Researcher: The site on this SnoaL-like domain-containing protein mixes polar and hydrophobic side chains along a helix and a neighbouring strand. How does a nanobody cover the greasy parts while satisfying the hydrogen-bonding groups among them?

The target is: MTIKQLTLHAFQEFANGNLEPLRPLLHENFVEHNPNNPSGRDAFIESIAQAPVAAAELTLHRVIADDTHVVVHYLMTTPGTTQSVVDIWRFENHQIVEHWDVVQQL

The starting nanobody is: QVQLVETGGGLVQAGGSLRLSCAASGSTSSLNNMGWFRQAPGKEREFVATINLWDGRTYYADSVKGRFTISRDNGKNMVYLQMHSLKPEDTAIYYCAASTSLKIYNPESFDYWGQGTQVTVSS

Predicted structure:
Amino acid sequence: MTIKQLTLHAFQEFANGNLEPLRPLLHENFVEHNPNNPSGRDAFIESIAQAPVAAAELTLHRVIADDTHVVVHYLMTTPGTTQSVVDIWRFENHQIVEHWDVVQQL
Amino acid sequence: QVQLVETGGGLVQAGGSLRLSCAASGSTSSLNNMGWFRQAPGKEREFVATINLWDGRTYYADSVKGRFTISRDNGKNMVYLQMHSLKPEDTAIYYCAASTSLKIYNPESFDYWGQGTQVTVSS
Repeated sequence: MTIKQLTLHAFQEFANGNLEPLRPLLHENFVEHNPNNPSGRDAFIESIAQAPVAAAELTLHRVIADDTHVVVHYLMTTPGTTQSVVDIWRFENHQIVEHWDVVQQL
Repeated sequence: QVQLVETGGGLVQAGGSLRLSCAASGSTSSLNNMGWFRQAPGKEREFVATINLWDGRTYYADSVKGRFTISRDNGKNMVYLQMHSLKPEDTAIYYCAASTSLKIYNPESFDYWGQGTQVTVSS
């Protein structure tokens, strides 16, 4: 599977309450650049499982990838709130080693 | 606006096969998932199968795994449900559904619905 396909699978499963595809996809020592999220696979997984994104409706708008990065642009909708989110995932050896995001409140 | 039109329902003997088709038209570029739900008399509408429109990955209710196959026509906004080894318990109105979100199991997560097509499986 390509890194784009791995990312799409993880997003679909996460949106339906299953983090198991995402867990092995994250490198144990992966680096998070959003100061509101922890680095490290286990800490990140625990954090996002409790975050608003875990309960939100996610609508994919575009997914763009090259050999090392996957960029996912999506809407995150909760009651009364919609955010446009861009996640940037960097891969090495089919694992995520870095993450950035950009959020626009709508 | 997305319109969904189902075809292919009918009466079939137990053990038989049917193929349902769903044509999607309108503003379909926003769709993330398409699939099938069914509703038997006196029961709630239940998940049958879904296909992710980004990567073609498929999902099935346990009651239909190994008997039903969902598929799509690339670039033509057509989704199919191939049903084999049909049982009287499969008798229901089958609805095509489409969603702009990645949530796929609850009917409430689907934004667009067809009118439904009756499938009747006789013993």

Modeller: Its CDR2 meets both helix and strand, CDR1 contacts target Q12 and L60, and CDR3 sets L102 against target F11, Q12, A15, L58 and L60. Numbering is sequential along each chain, not an antibody scheme. Structures and outcomes alike are computed rather than measured, with each effect drawn from comparing predicted interfaces.

Researcher: Binder G56, in CDR2, has no stable target contact. Would swapping the starting design for G56→D improve our hit?

Modeller: Yes, a predicted improvement, and it becomes the baseline. D56 makes no lasting contact either, but binder Y59 now packs against target E13, and binder S101 hydrogen-bonds to target E57. The effect may be indirect, with aspartate restricting a flexible loop.

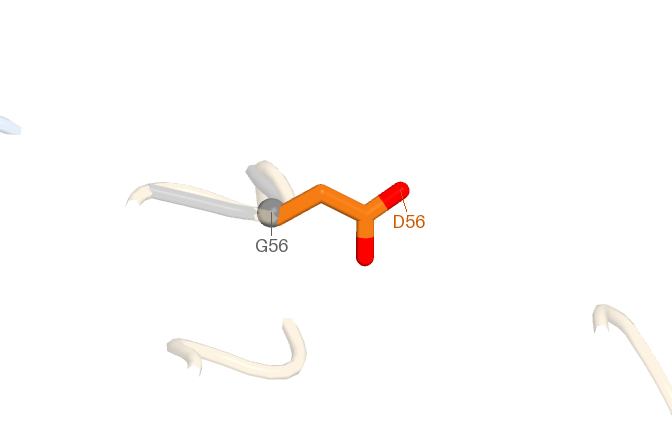
G56→D has no target residue near enough to draw; close-ups show old side chains in gray, new ones in orange and target residues in blue. Each close-up shows one of several predicted models, with close polar atoms joined by dashes; the description keeps to bonds found in a majority of the models.

Researcher: Binder N106, in CDR3, also lacks a steady partner. What's N106→S likely to do to binding?

Modeller: Likely nothing, so the baseline stays. Serine remains off the target. Binder Y59 loses its packing with target E13, and binder K103 its hydrogen bond to the target A15 backbone, apparently at little cost.

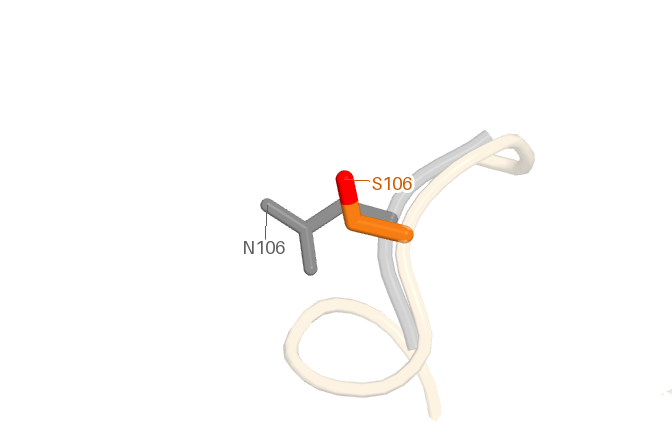
N106→S, with no target residue close enough to show.

Researcher: Binder N33, in CDR1, hydrogen-bonds to target Q12, while D55 in CDR2 grazes target L8 and H9. I'm deciding whether to order N33→I/D55→L. Does it bind better or worse than the baseline?

Modeller: Worse; predicted binding drops. L55 rests against target Q5, L8 and H9, but I33 cannot hydrogen-bond to Q12. Losing that polar partner may outweigh the added packing, though neither substitution is isolated.

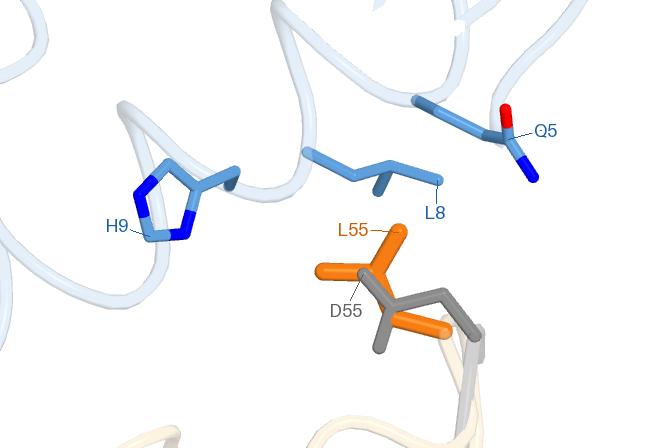
D55→L beside target Q5, L8 and H9.

Researcher: Binder Y59, in CDR2, lies against target Q12 and E13 and hydrogen-bonds to E13. Is the effect of Y59→F on affinity positive, negative, or null?

Modeller: Negative, as modelled. The ring still meets Q12, but the E13 contacts go, as does binder N33's bond to Q12. Only the hydroxyl is removed, suggesting that its bond to the carboxylate matters.

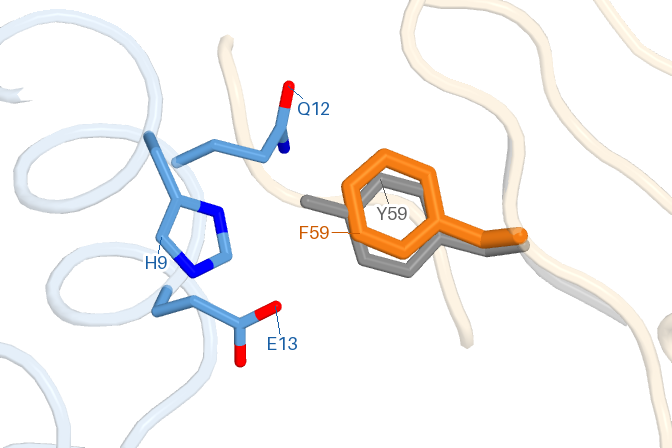
Y59→F with target H9, Q12 and E13.

Researcher: Binder Y105, in CDR3, packs against target N16. Would replacing it along with Y59, as Y59→R/Y105→D, improve our hit?

Modeller: No, a large predicted setback. R59 loses steady contact with target Q12 and E13, and D105 scarcely reaches N16. Charged side chains seem poor replacements for these rings, although this mutant cannot apportion the loss.

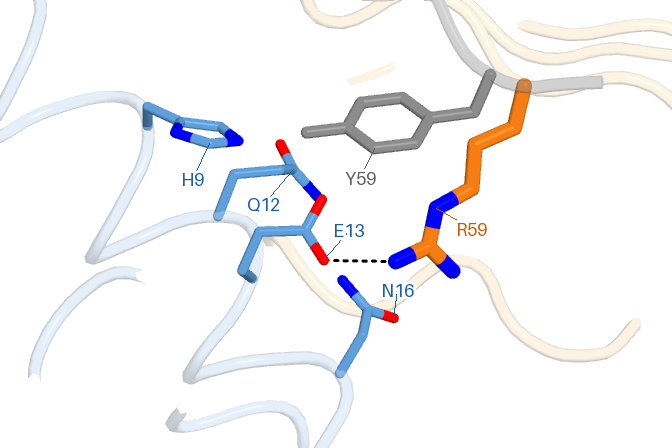
Y59→R with target H9, Q12, E13 and N16.

Researcher: Binder S101, in CDR3, both packs against and hydrogen-bonds to target E57. What's S101→T likely to do to binding?

Modeller: Likely nothing, and serine stays. Threonine keeps the packing without the hydrogen bond, so that bond appears dispensable when the side chain remains small.

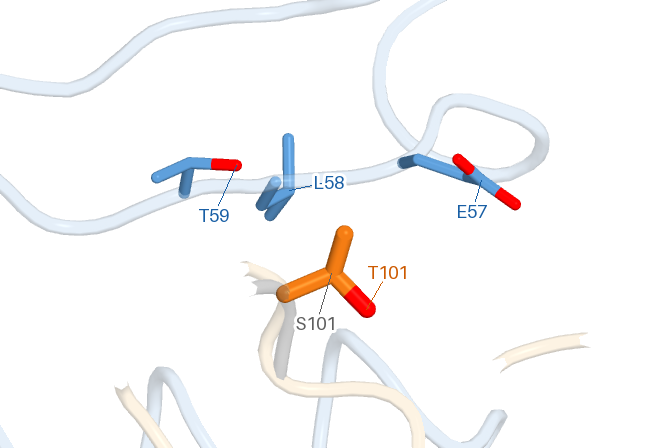
S101→T alongside target E57, L58 and T59.

Researcher: I'm considering Y105→T, which removes the binder's ring from target N16. Does it bind better or worse?

Modeller: Much worse; predicted binding falls sharply. T105 only brushes N16, and binder K103 loses its contacts with target A15 and E57. The broad ring probably covers the N16 amide and supports the surrounding loop in a way short side chains cannot.

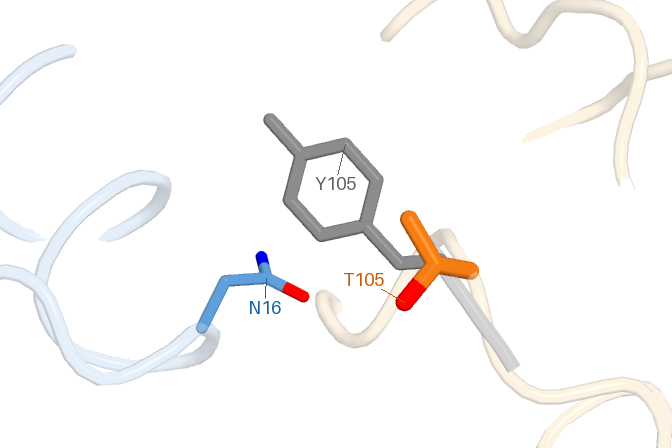
Y105→T beside target N16.

Researcher: Binder W54, in CDR2, spans target L8, L60, H61, R62 and V63, while its neighbour D55 skims L8 and H9. Is the effect of W54→L/D55→E on affinity positive, negative, or null?

Modeller: Strongly negative in the prediction. L54 retains only L60, while E55 packs against target K4 and L8 and forms a salt bridge with K4. Several hydrogen bonds elsewhere disappear. Losing tryptophan's wide surface is a plausible cause, but the two substitutions are not separated.

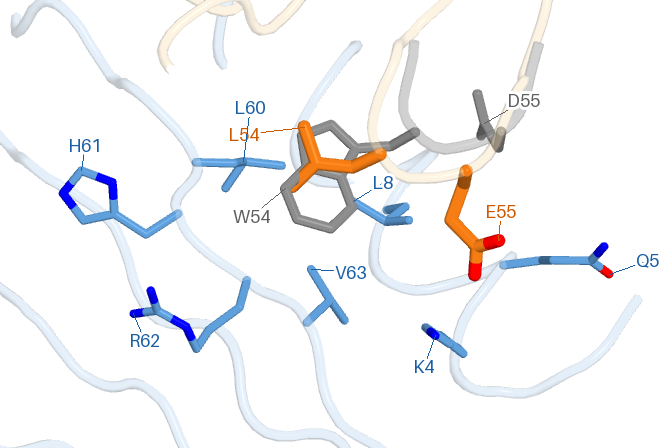
W54→L/D55→E with target K4, Q5, L8 and L60 through V63.

Researcher: Binder I104, in CDR3, hydrogen-bonds through its backbone to target N16. Would swapping the baseline for I104→T improve our hit?

Modeller: No, a predicted setback. Threonine keeps that bond and adds others to target Q12 and N16. However, binder L102 loses its backbone bond to N16, and binder K103 its packing with target E57. The new hydroxyl may compete with an existing network.

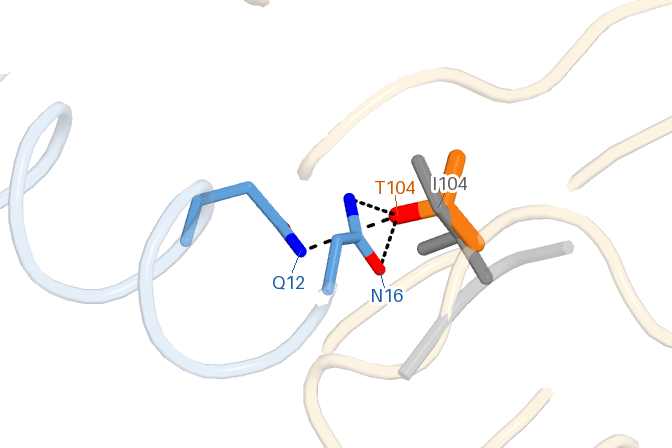
I104→T with target Q12 and N16.

Researcher: Back at binder S101, which contacts target E57, what's S101→Y likely to do to binding?

Modeller: Likely diminish it greatly. Tyrosine packs against E57 without hydrogen-bonding, and binder N33 and K103 lose their bonds to target Q12 and A15, respectively. Since threonine gives up the E57 bond harmlessly, bulk is the likelier problem.

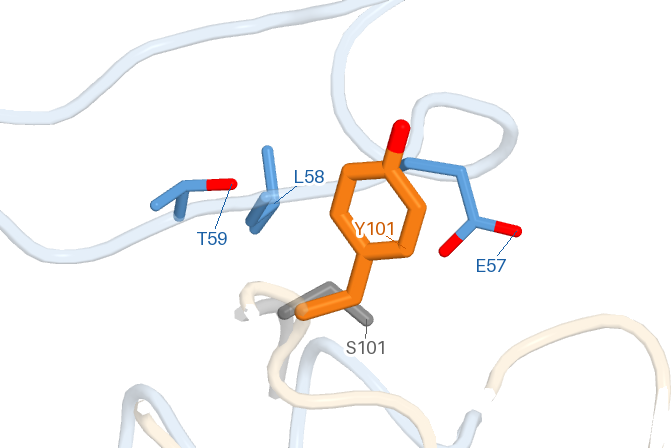
S101→Y alongside target E57, L58 and T59.

Researcher: In CDR3, S99 has no consistent target contact, and T100 bonds through its backbone to target T59. If I order S99→A/T100→K, should it bind better or worse?

Modeller: Better; predicted binding improves, and both substitutions join D56 in the baseline. A99 stays off the target and K100 keeps the same backbone bond. The contacts explain neither the gain nor which substitution supplies it.

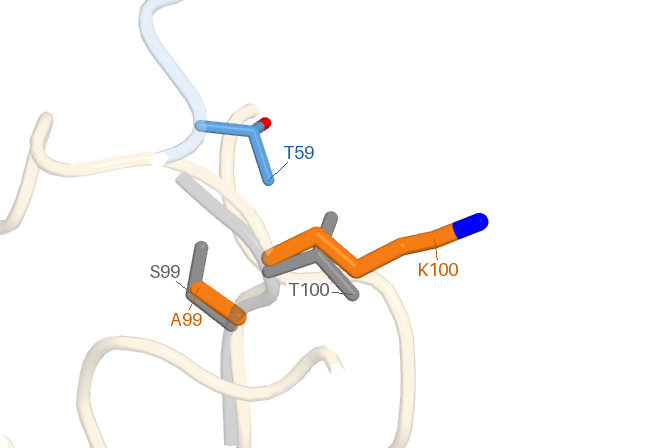
S99→A/T100→K near target T59.

Researcher: Binder D56 has no direct partner, and K100 has its backbone bond to target T59. Is the effect of reverting both, D56→G/K100→T, positive, negative, or null?

Modeller: Negative for predicted affinity, although the contacts are unchanged. A99 alone therefore does not match the baseline. That fits the earlier benefit of D56, but leaves K100's contribution unresolved.

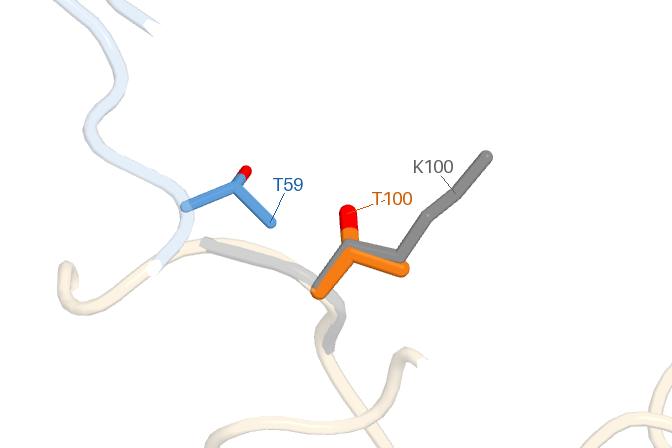
K100→T near target T59.

Researcher: Binder S109, in CDR3, makes glancing contact with target E57. Would moving to S109→Y improve our hit?

Modeller: No, it's predicted to be a lateral change, so the baseline holds. Tyrosine packs against E57 while binder S101 loses its bond there. Extra contact with this glutamate seems to bring no net benefit.

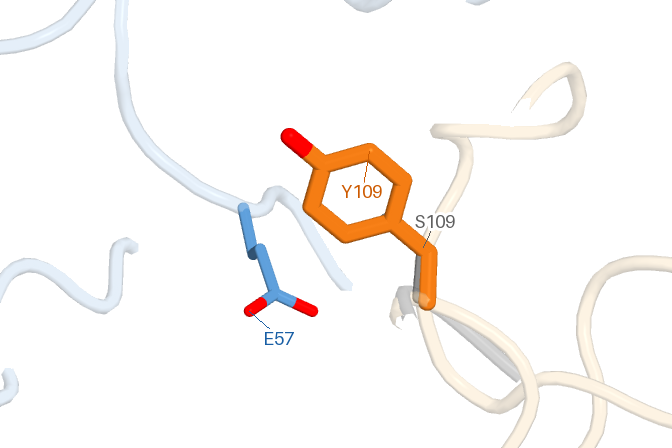
S109→Y beside target E57.

Researcher: Take binder I104, with its backbone bond to target N16, and S109, just reaching target E57. What's I104→G/S109→G likely to do to binding?

Modeller: Likely diminish it substantially. G104 hardly meets N16, G109 has no persistent contact, and hydrogen bonds to target Q12, A15 and E57 vanish elsewhere. Two glycines may loosen CDR3, though their separate effects are unknown.

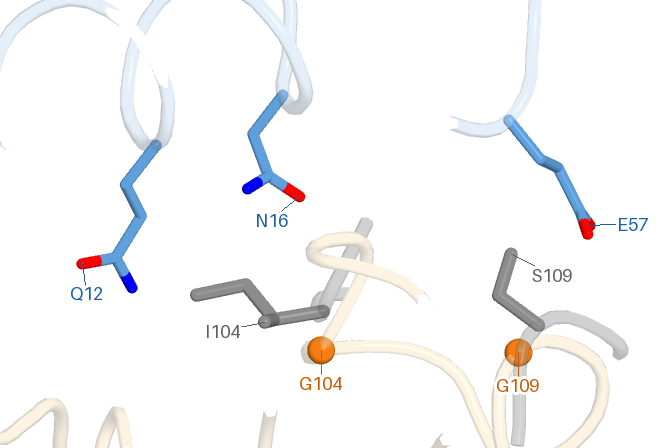
I104→G/S109→G with target Q12, N16 and E57.

Researcher: Binder K103, in CDR3, bonds to the target A15 backbone and lies against target E57. I'm weighing an order for K103→N. Better or worse?

Modeller: Far worse; expected binding drops steeply. Yet asparagine bonds to the backbones of target A15 and L58 and packs against A15 and E57, so the contacts don't explain it. Lysine's positive charge near the glutamate, or its reach, may matter.

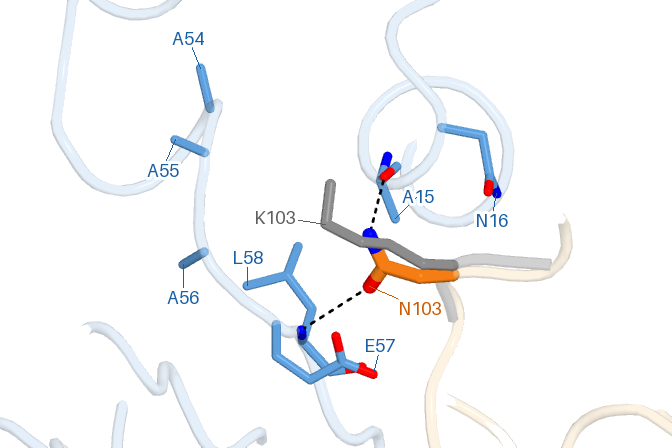
K103→N among target A15, N16 and A54 through L58.

Researcher: Binder N33 bonds to target Q12, and binder Y59 contacts both Q12 and E13. Is the effect of N33→Y/Y59→R on affinity positive, negative, or null?

Modeller: Strongly negative, as computed. Y33 only grazes Q12, and R59 finds no stable partner. Binder D55 gains a bond to Q12 and binder R57 a salt bridge with E13, but binder L102 loses its backbone bond to Q12. Together, the substitutions probably disturb the polar fit along the helix.

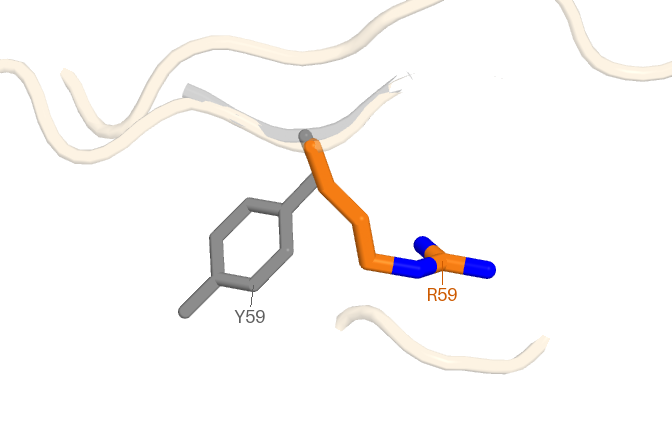
Y59→R, with the old binder laid onto the new pose and no target residue near enough to draw.

Researcher: Binder N32, in CDR1, packs against target L60 and hydrogen-bonds to its backbone. Would swapping the baseline for N32→T improve our hit?

Modeller: No, a major predicted setback. Threonine scarcely contacts L60, binder K100 loses its bond to target T59, and binder Y59 parts from target E13. Asparagine's longer amide probably reaches the strand backbone and helps position the other loops.

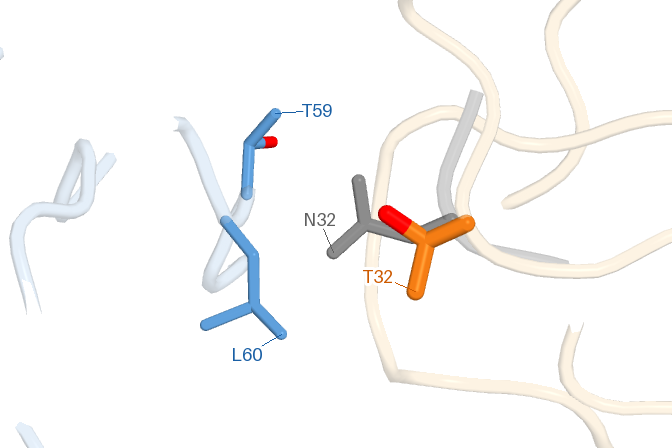
N32→T beside target T59 and L60.

Researcher: Binder Y59 contacts target Q12 and E13, and binder K103 contacts target A15 and E57. What's Y59→W/K103→R likely to do to binding?

Modeller: Likely diminish it. W59 keeps the Q12 packing and E13 bond but no longer packs against E13. R103 stays against E57 while its hydrogen bonding shifts to the backbones of target A55 and A56. Similar chemistry in a different shape may fit less well, at either position or both.

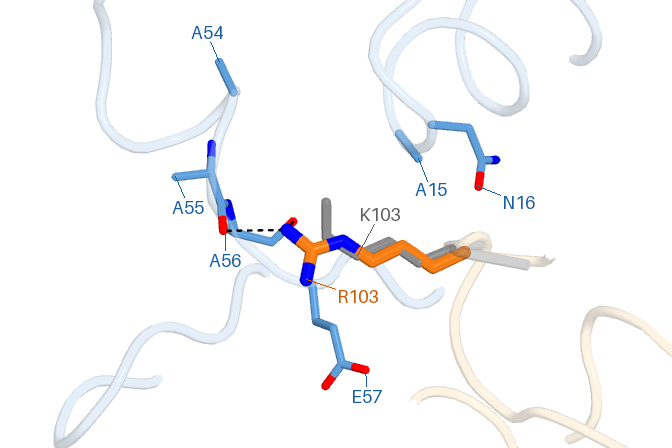
K103→R among target A15, N16 and A54 through E57.

Researcher: Which design comes out best overall?

Modeller: The G56→D/S99→A/T100→K mutant, which has a confidently modelled interface and is predicted to bind far better than the start.

Its sequence is: QVQLVETGGGLVQAGGSLRLSCAASGSTSSLNNMGWFRQAPGKEREFVATINLWDDRTYYADSVKGRFTISRDNGKNMVYLQMHSLKPEDTAIYYCAAAKSLKIYNPESFDYWGQGTQVTVSS

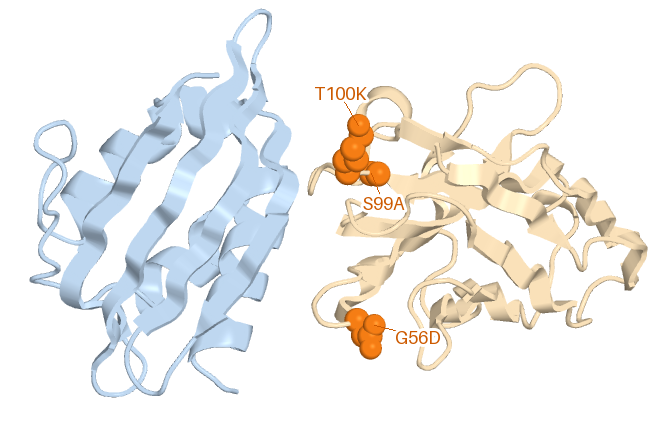
The final complex, with the target pale blue, the binder pale orange and side chains that differ from the start as orange spheres.

Researcher: What does this target want from a binder?

Modeller: Along the target strand, the predictions favor an amide at binder position 32 for the L60 backbone, a small side chain at 101, and lysine at 103 beside target E57. Along the helix, they favor binder Y59 with its hydroxyl for target E13, isoleucine at 104, and the Y105 ring against target N16.

Binder W54's broad surface and N33's bond to target Q12 also look worth keeping, though that evidence comes from paired substitutions. Binder L102, bridging helix and strand, and N52, another Q12 partner, are supported by their modelled contacts alone. Around this core, the predictions favor D56 and the A99/K100 pair, whose side chains make no steady target contact.

They argue against shrinking the contacting aromatics, putting bulk at 101, or placing glycines at both 104 and 109. Avoid judging a substitution by added hydrogen bonds alone: at binder 103 and 104, extra bonds accompany weaker predicted binding.